# Side-chain replacements in a minibinder against YqfC

The target was sporulation protein YqfC from Clostridia.

Target sequence: MNLNQHSKNVQQKIAHYLDIPKEIILDLPKITLIGDIQLYIENHRGIIEYTSEKIRIAIAIGELEIGGEKLVIRNITREEMYLDGHIKSVQFNR

Starting minibinder: MSKIQQLLEYFEENRELVREVLEPKNPKLFKETMEAFDEAYKAYKKSQVHLKEFSGNPGPESKPLYKELKKVIDEFDAKSKVFERKLRKVMAQ

Modelled complex:
Amino acid sequence: MNLNQHSKNVQQKIAHYLDIPKEIILDLPKITLIGDIQLYIENHRGIIEYTSEKIRIAIAIGELEIGGEKLVIRNITREEMYLDGHIKSVQFNR
Amino acid sequence: MSKIQQLLEYFEENRELVREVLEPKNPKLFKETMEAFDEAYKAYKKSQVHLKEFSGNPGPESKPLYKELKKVIDEFDAKSKVFERKLRKVMAQ
């Protein structure tokens, strides 16, 4: 293994993690459902209400209301949220 | 796990490898980058402790827990942005 290839591999890995899509800066939420068991949201503005049957999320255009059962917020950062559970409804409220 | 969280775990797991690759590019800037990394990693771990408390307590108890979680999320975001900015600079050397 040559040192130049080793260094390139490390730098490519770092660059991959730094590559955050700037096209999502339109200040709109991007909501991705994986079936009815996982929901991923980008560009949220925080949590208004969190229960196991209802999660209300602030977004630029109003509120997002997730209805279901056994809902859990598995991860959250300033810009991203990961939700697991049995998702029965997704409603935009302006 | 978010991309920034994955980056922080990668740096923590591979400190020596990262140093060997990045320090030669600009030793002073690398030192500043690792200082920013240490602050971001500490804030990240603190946020995970608060997240566990929040996530495990749905219902009315979640409101005061979210208030505290939001503070540490904001701190983590600020620290990680400093780290990312410095890391991009050393990468561009």
């Amino acid at each position: 293994m040559n040192l130049n290839q080793h260094s390139k591999n490390v730098q490519q890995k770092i660059a991959h993690y730094l590559d955050i899509p700037k096209e999502i800066i339109l200040d709109l939420p991007k909501i991705t459902l994986i079936g009815d068991i996982q929901l991923y949201i980008e560009n949220h503005r925080g949590i208004i209400e969190y229960t196991s049957e209802k999660i209300r999320i602030a977004i630029a255009i109003g509120e997002l209301e997730i209805g279901g059962e056994k809902l859990v917020i598995r991860n959250i950062t300033r810009e991203e949220m990961y939700l697991d559970g049995h998702i029965k409804s997704v409603q935009f409220n302006r | 796990m978010s991309k920034i969280q994955q980056l922080l775990e990668y740096f923590e797991e591979n400190r020596e490898l990262v140093r060997e690759v990045l320090e030669p590019k600009n030793p002073k800037l690398f030192k500043e980058t690792m200082e920013a990394f240490d602050e971001a990693y500490k804030a990240y771990k603190k946020s995970q402790v608060h997240l566990k408390e929040f996530s495990g307590n749905p219902g009315p108890e979640s409101k005061p827990l979210y208030k505290e979680l939001k503070k540490v999320i904001d701190e983590f975001d600020a620290k990680s942005k400093v780290f990312e900015r410095k890391l991009r600079k050393v990468m561009a050397q």

Every structure and every verdict on binding below came from a computed model of the interface, and none from measurement.

## Round 1: L51E and G59T

In the starting design, which served as the first reference, L51 in binder helix 2 rested against target N75. Binder G59, in the following loop, made a backbone-to-backbone hydrogen bond with target Y50. The pair L51E and G59T was strongly disfavored by the calculation and was dropped.

The variant could not be placed reliably on the target. Glutamate may have been costly to shield from water, or threonine may have distorted a loop that relied on glycine's flexibility.

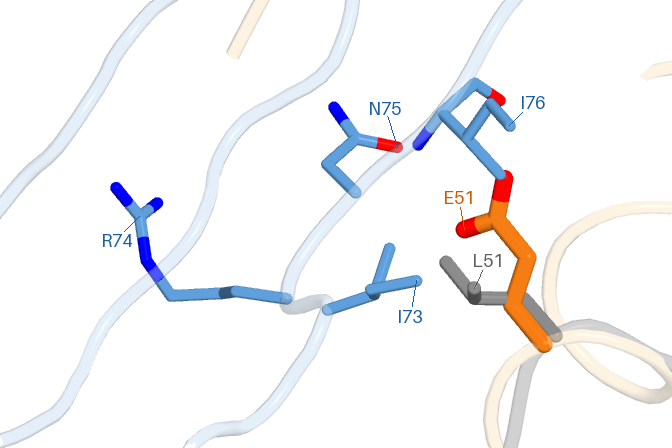
L51E, overlaid on the reference pose near target I73, R74, N75 and I76, with the old side chain gray, the new one orange and target residues blue. Dashes in these pictures mark polar contacts in a single prediction; only those that persist from model to model count as bonds in the text.

## Round 2: P64K and D77N

Both replacements lay in binder helix 3, where P64 had no lasting partner and D77 formed a salt bridge with target R78, close to the like charge of target E79. With P64K and D77N, predicted affinity decreased, so the reference stood.

N77 still lay against target R78, but without the salt bridge. That attraction was probably worth more than any relief from repulsion, although P64K may have contributed.

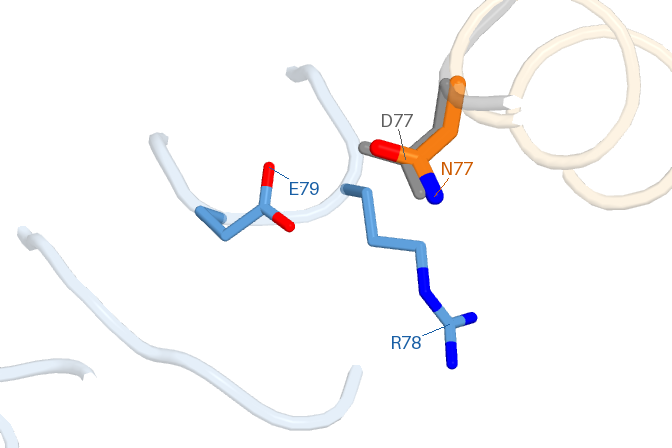
D77N beside target R78 and E79.

## Round 3: Y10E and E84Q

Y10E replaced a tyrosine in binder helix 1 that leaned on target K13 and Y17, while E84Q neutralized a helix 3 residue touching target L18. The variant ranked far better and became the reference.

E10 kept both neighbors and added a salt bridge to target K13, and Q84 stayed on target L18. Binder M91 gained target A15, whereas binder F11, V21 and K25 lost their respective contacts with target I14, V10 and Q11. The new charge pair was a plausible source of the gain, but so was removing a charge beside a leucine.

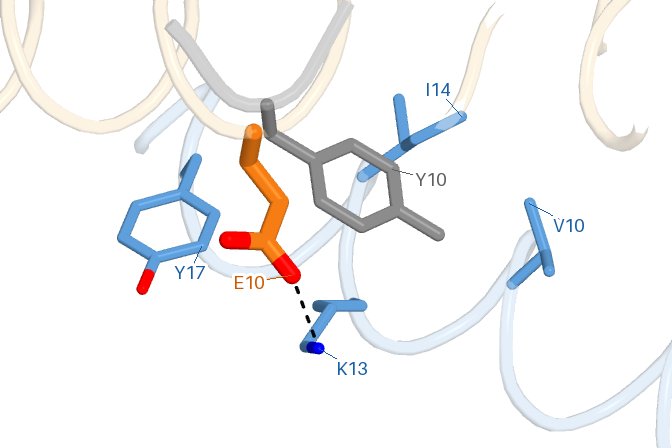
Y10E among target V10, K13, I14 and Y17.

## Round 4: L51Y and L69K

Binder L51 contacted target N75, and L69 in helix 3 only grazed target I76. Together, L51Y and L69K were expected to reduce affinity sharply, and neither was kept.

No dependable arrangement of the complex emerged. Tyrosine may have been too bulky, or lysine's charge poorly suited to the nonpolar I76.

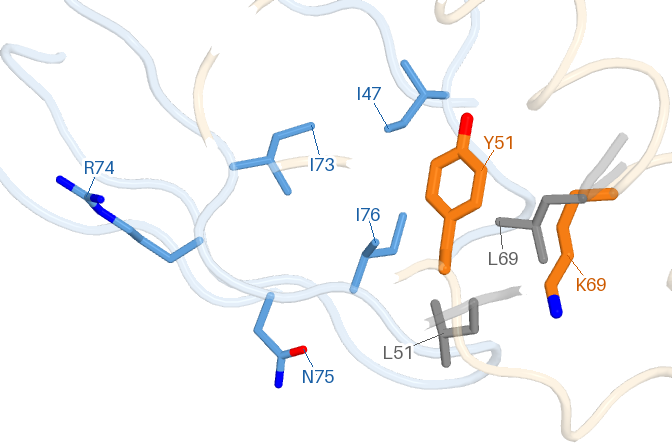
L51Y and L69K with target I47, I73, R74, N75 and I76.

## Round 5: S62W, L87E and M91V

Early in binder helix 3, S62 hydrogen-bonded to the backbone of target Y50. At its far end, L87 touched target I14 and L18, and M91 touched target I14 and A15. S62W, L87E and M91V left predicted affinity essentially unchanged, and the reference was retained.

The binder shifted, with W62 spreading across target I47, I48, E49 and Y50. E87 and V91 had no persistent partners, and helix 1 lost some packing against target K13 and Y17. The broad tryptophan surface may have offset these losses.

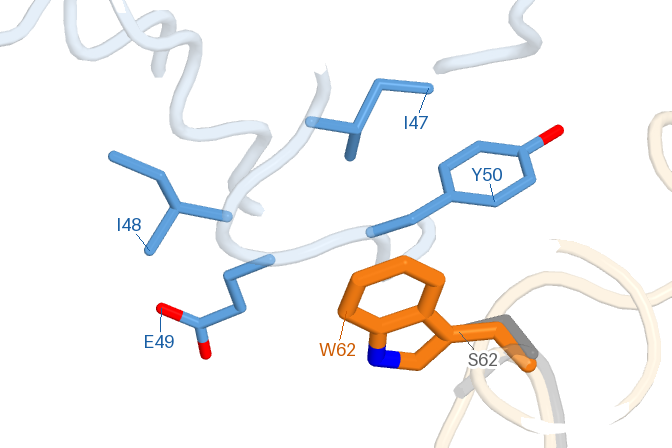
S62W alongside target I47, I48, E49 and Y50.

## Round 6: E10Y, L29E and Q84E

E10Y and Q84E restored the starting residues where the binder formed a salt bridge with target K13 and touched target L18. L29E altered a helix 2 position with no regular target contact. The combination was computed to be highly unfavorable and was discarded.

The salt bridge disappeared, as did the contact of binder M91 with target A15, while binder F11 and V21 regained target I14 and V10. This near mirror image of round 3 supported the value of E10 and Q84 as a pair, although L29E could also have disturbed the binder's fold.

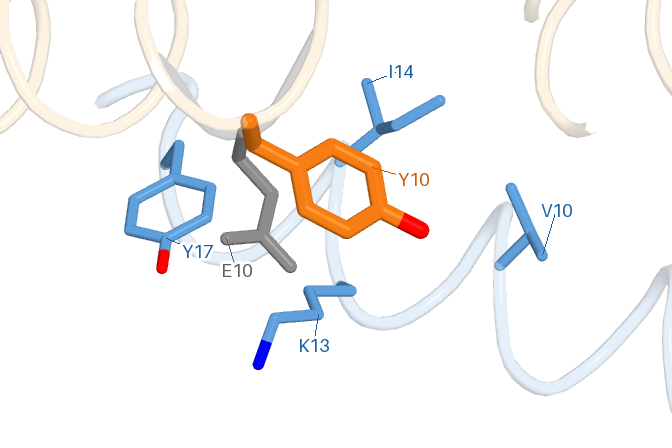
E10Y facing target V10, K13, I14 and Y17.

## Round 7: L69F and D74E

In binder helix 3, L69F enlarged the residue that brushed target I76, and D74E lengthened an acid paired with target R78. Predicted affinity decreased greatly, leaving the reference in place.

The model gave no trustworthy placement, so contacts could not explain the loss. Crowding by the ring and a misaligned salt bridge were both possible.

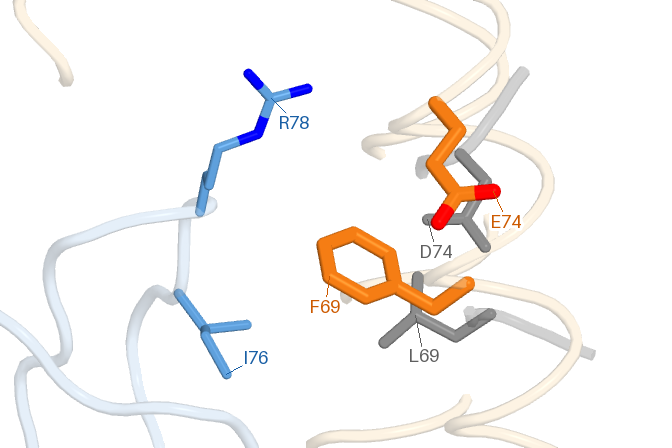
L69F and D74E near target I76 and R78.

## Round 8: L69E and I73T

Binder I73 nestled against target I76, T77 and R78, one helical turn from L69 and its light contact with target I76. The calculation heavily disfavored L69E with I73T, and both were set aside.

The binding geometry was left uncertain. Both replacements made a hydrophobic stretch of helix 3 more polar, which plausibly spoiled its match to target I76.

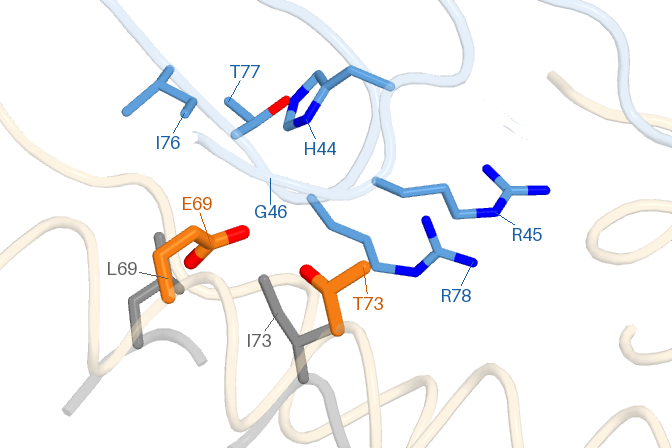
I73T and L69E with target H44, R45, G46, I76, T77 and R78.

## Round 9: F54W and I73L

F54 in binder helix 2 sat among target I47, Y50 and I73, while the binder's own I73 met target I76, T77 and R78. The variant carrying F54W and I73L ranked far worse and was not adopted.

W54 kept its neighbors and reached target I76, but L73 only skimmed its partners, and binder Y66 lost target G46. The larger ring may have displaced nearby packing, or leucine's different branching may have fitted poorly. Preserving hydrophobicity alone appeared insufficient.

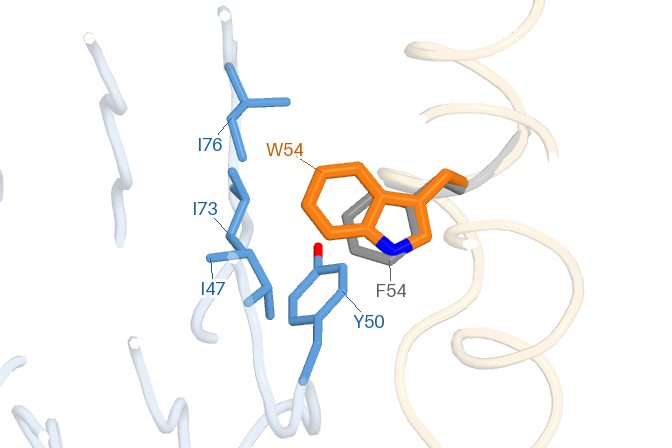
F54W amid target I47, Y50, I73 and I76.

## Round 10: V21N, Y66W and Q84V

V21 in binder helix 1 touched target S7 and Q11. In helix 3, Y66 lay on target G46 and I47 and hydrogen-bonded to the I47 backbone, while Q84 contacted target L18. V21N, Y66W and Q84V were together expected to enhance affinity, and this variant became the reference.

N21 hydrogen-bonded to target S7 and Q11, W66 preserved the backbone bond while extending to target I76, and V84 settled against target Y17. Binder I4 gained target Y17 as Q6 lost it, and binder L17 lost target V10. Each new side chain seemed suited to its surroundings, with an amide between polar groups and nonpolar surface against nonpolar surface, but none could be credited alone.

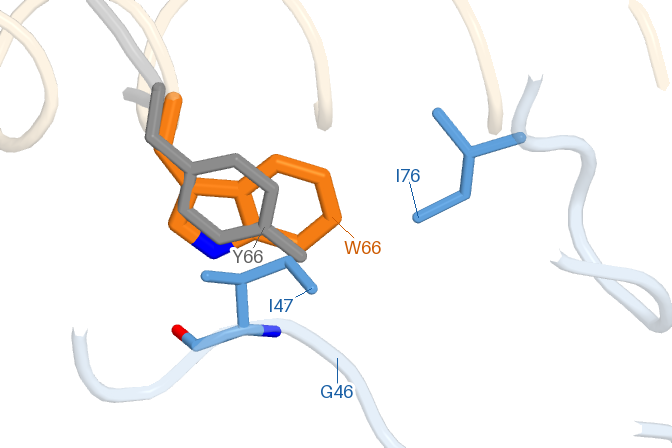
Y66W next to target G46, I47 and I76.

## Round 11: S62Y and R88V

Near opposite ends of binder helix 3, S62 and R88 hydrogen-bonded to the target backbone at Y50 and L18, respectively. S62Y with R88V was computed to be very unfavorable, and the reference was unchanged.

No reliable complex was obtained. Valine's side chain could not have supplied arginine's hydrogen bond. Bulk at position 62 was a less certain explanation, since tryptophan had been accommodated there in round 5, albeit with a shifted pose.

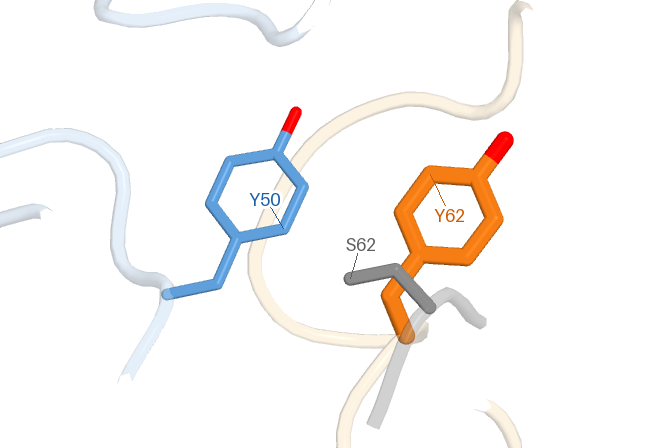
S62Y beside target Y50.

## Round 12: I73T, F76L and L87W

Along binder helix 3, I73 contacted target I76, T77 and R78, F76 lightly met target T77, and L87 lay against target I14 and L18. Predicted affinity decreased with I73T, F76L and L87W, and none was carried forward.

T73 retained only target T77, L76 had no stable partner, and W87 kept the leucine's neighbors. Helix 1 contacts also rearranged, with binder K3 and I4 leaving target Y17 as Q6 and E10 met it. Reduced packing at position 73 was a likely contributor, consistent with rounds 8 and 9.

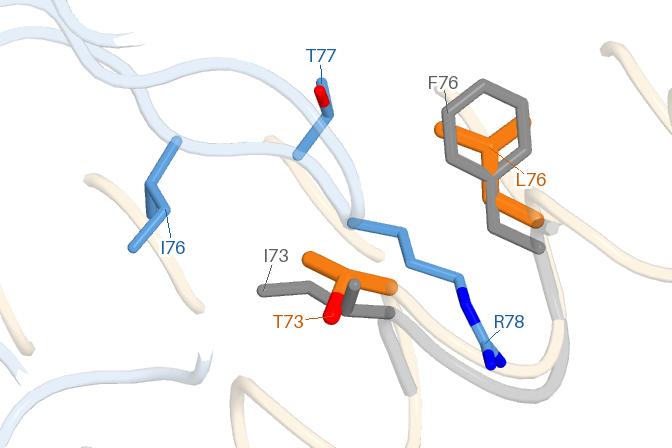
I73T and F76L opposite target I76, T77 and R78.

## Round 13: K3R and L7M

In binder helix 1, K3 touched target Y17 and bonded through its backbone to target E80, while L7 contacted target I14 and Y17. With K3R and L7M the design ranked about level with the reference, which was kept.

R3 preserved both interactions and reached target I20, whereas M7 held Y17 but lost I14. The gain and loss may have cancelled, or neither mattered much.

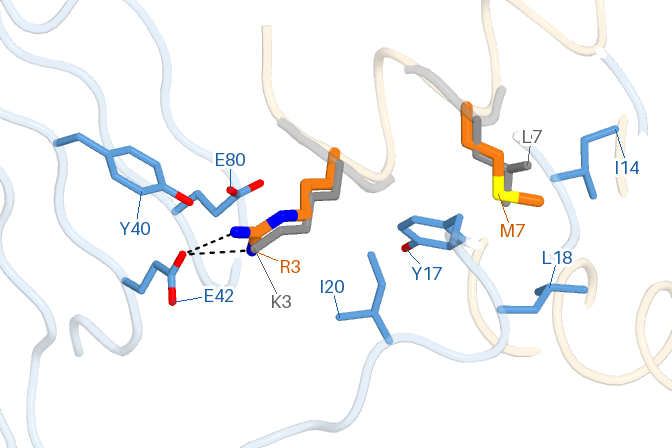
K3R and L7M with target I14, Y17, L18, I20, Y40, E42 and E80.

## Round 14: V18I and P58V

V18 in binder helix 1 made marginal contact with target I14, and the loop residue P58 rested on target Y50 and T51. V18I and P58V were expected to reduce affinity substantially and were dropped.

The prediction did not settle on a credible pose. Losing proline's ring may have loosened the loop beside target Y50, although crowding by the larger residue at position 18 could not be excluded.

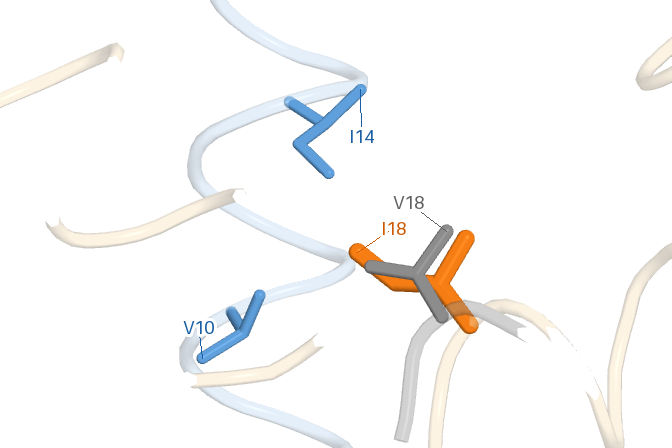
V18I, overlaid on the reference pose near target V10 and I14.

## Round 15: N21V and F54L

N21V replaced the binder amide that hydrogen-bonded to target S7 and Q11, and F54L replaced the ring seated among target I47, Y50 and I73. This pair was strongly disfavored by the calculation, so the reference remained.

V21 touched target Q11 without either hydrogen bond, L54 reached only target Y50, and binder K3 lost its backbone bond to target E80. Leucine was probably too small for the site, and the missing polar bonds may have added to the cost.

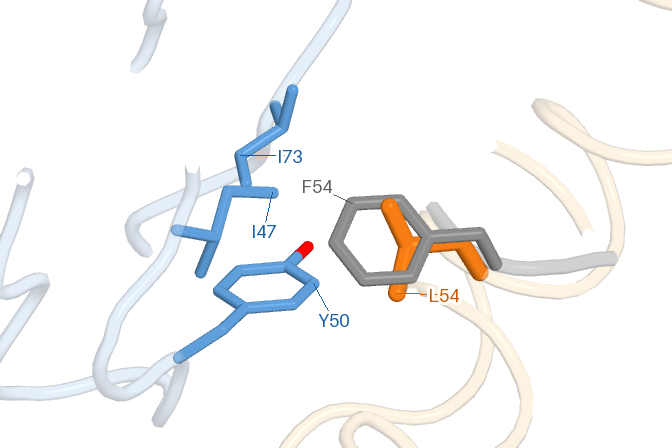
F54L with target I47, Y50 and I73.

## Round 16: L7F and G59L

Binder L7 lay against target I14 and Y17, and G59 shared a main-chain hydrogen bond with target Y50. The design with L7F and G59L ranked much worse and was not kept.

Its position on the target was unresolved. As in round 1, a side chain at position 59 may have been incompatible with the loop's shape, though phenylalanine might also have crowded helix 1.

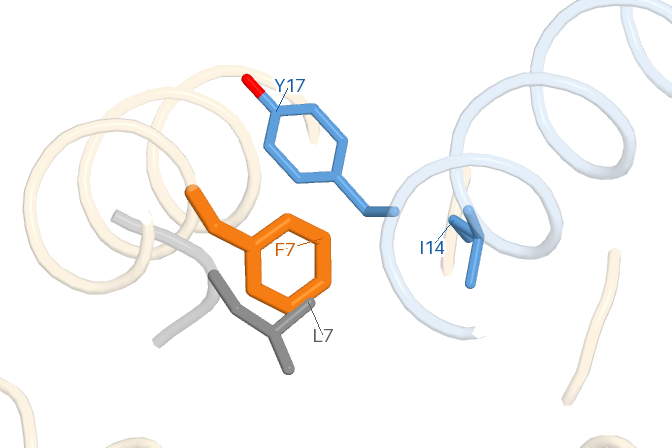
L7F near target I14 and Y17.

## The best design and what the target wants

The round 10 variant was the best overall and ranked far better than the start, with a confidently predicted interface. It carried Y10E, V21N, Y66W and E84V, the last by way of glutamine.

Final sequence: MSKIQQLLEEFEENRELVRENLEPKNPKLFKETMEAFDEAYKAYKKSQVHLKEFSGNPGPESKPLWKELKKVIDEFDAKSKVFVRKLRKVMAQ

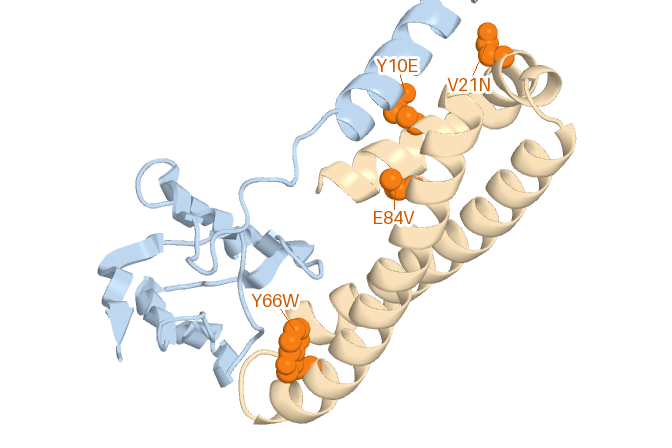
The final complex, with the target pale blue, the binder pale orange and side chains that differ from the start as orange spheres.

Because replacements were always made in groups, the preferences of single positions remained inferences. Around target I47, Y50 and I73 through R78, the predictions favored closely fitted hydrophobic binder residues: phenylalanine at 54, tryptophan at 66, isoleucine at 73 and leucines at 51 and 69. They also favored keeping binder P58 and G59 beside target Y50, flanked by the hydrogen bonds that S55 and S62 made to the target backbone.

Along the target's N-terminal helix, the favored binder offered an acid at 10 for K13, an amide at 21 for S7 and Q11, an uncharged residue at 84 near Y17 and L18, and arginine at 88 for the L18 backbone. Elsewhere, its aspartates at 74 and 77 paired with target R78. Binder positions 3, 7, 62, 87 and 91 accepted some replacements, in particular combinations, with little predicted effect.

The predictions disfavored combinations that altered the proline or glycine of the loop, resized F54, reshaped binder I73, put charged or aromatic residues at 51 or 69, or removed the binder's salt bridges to target K13 or R78.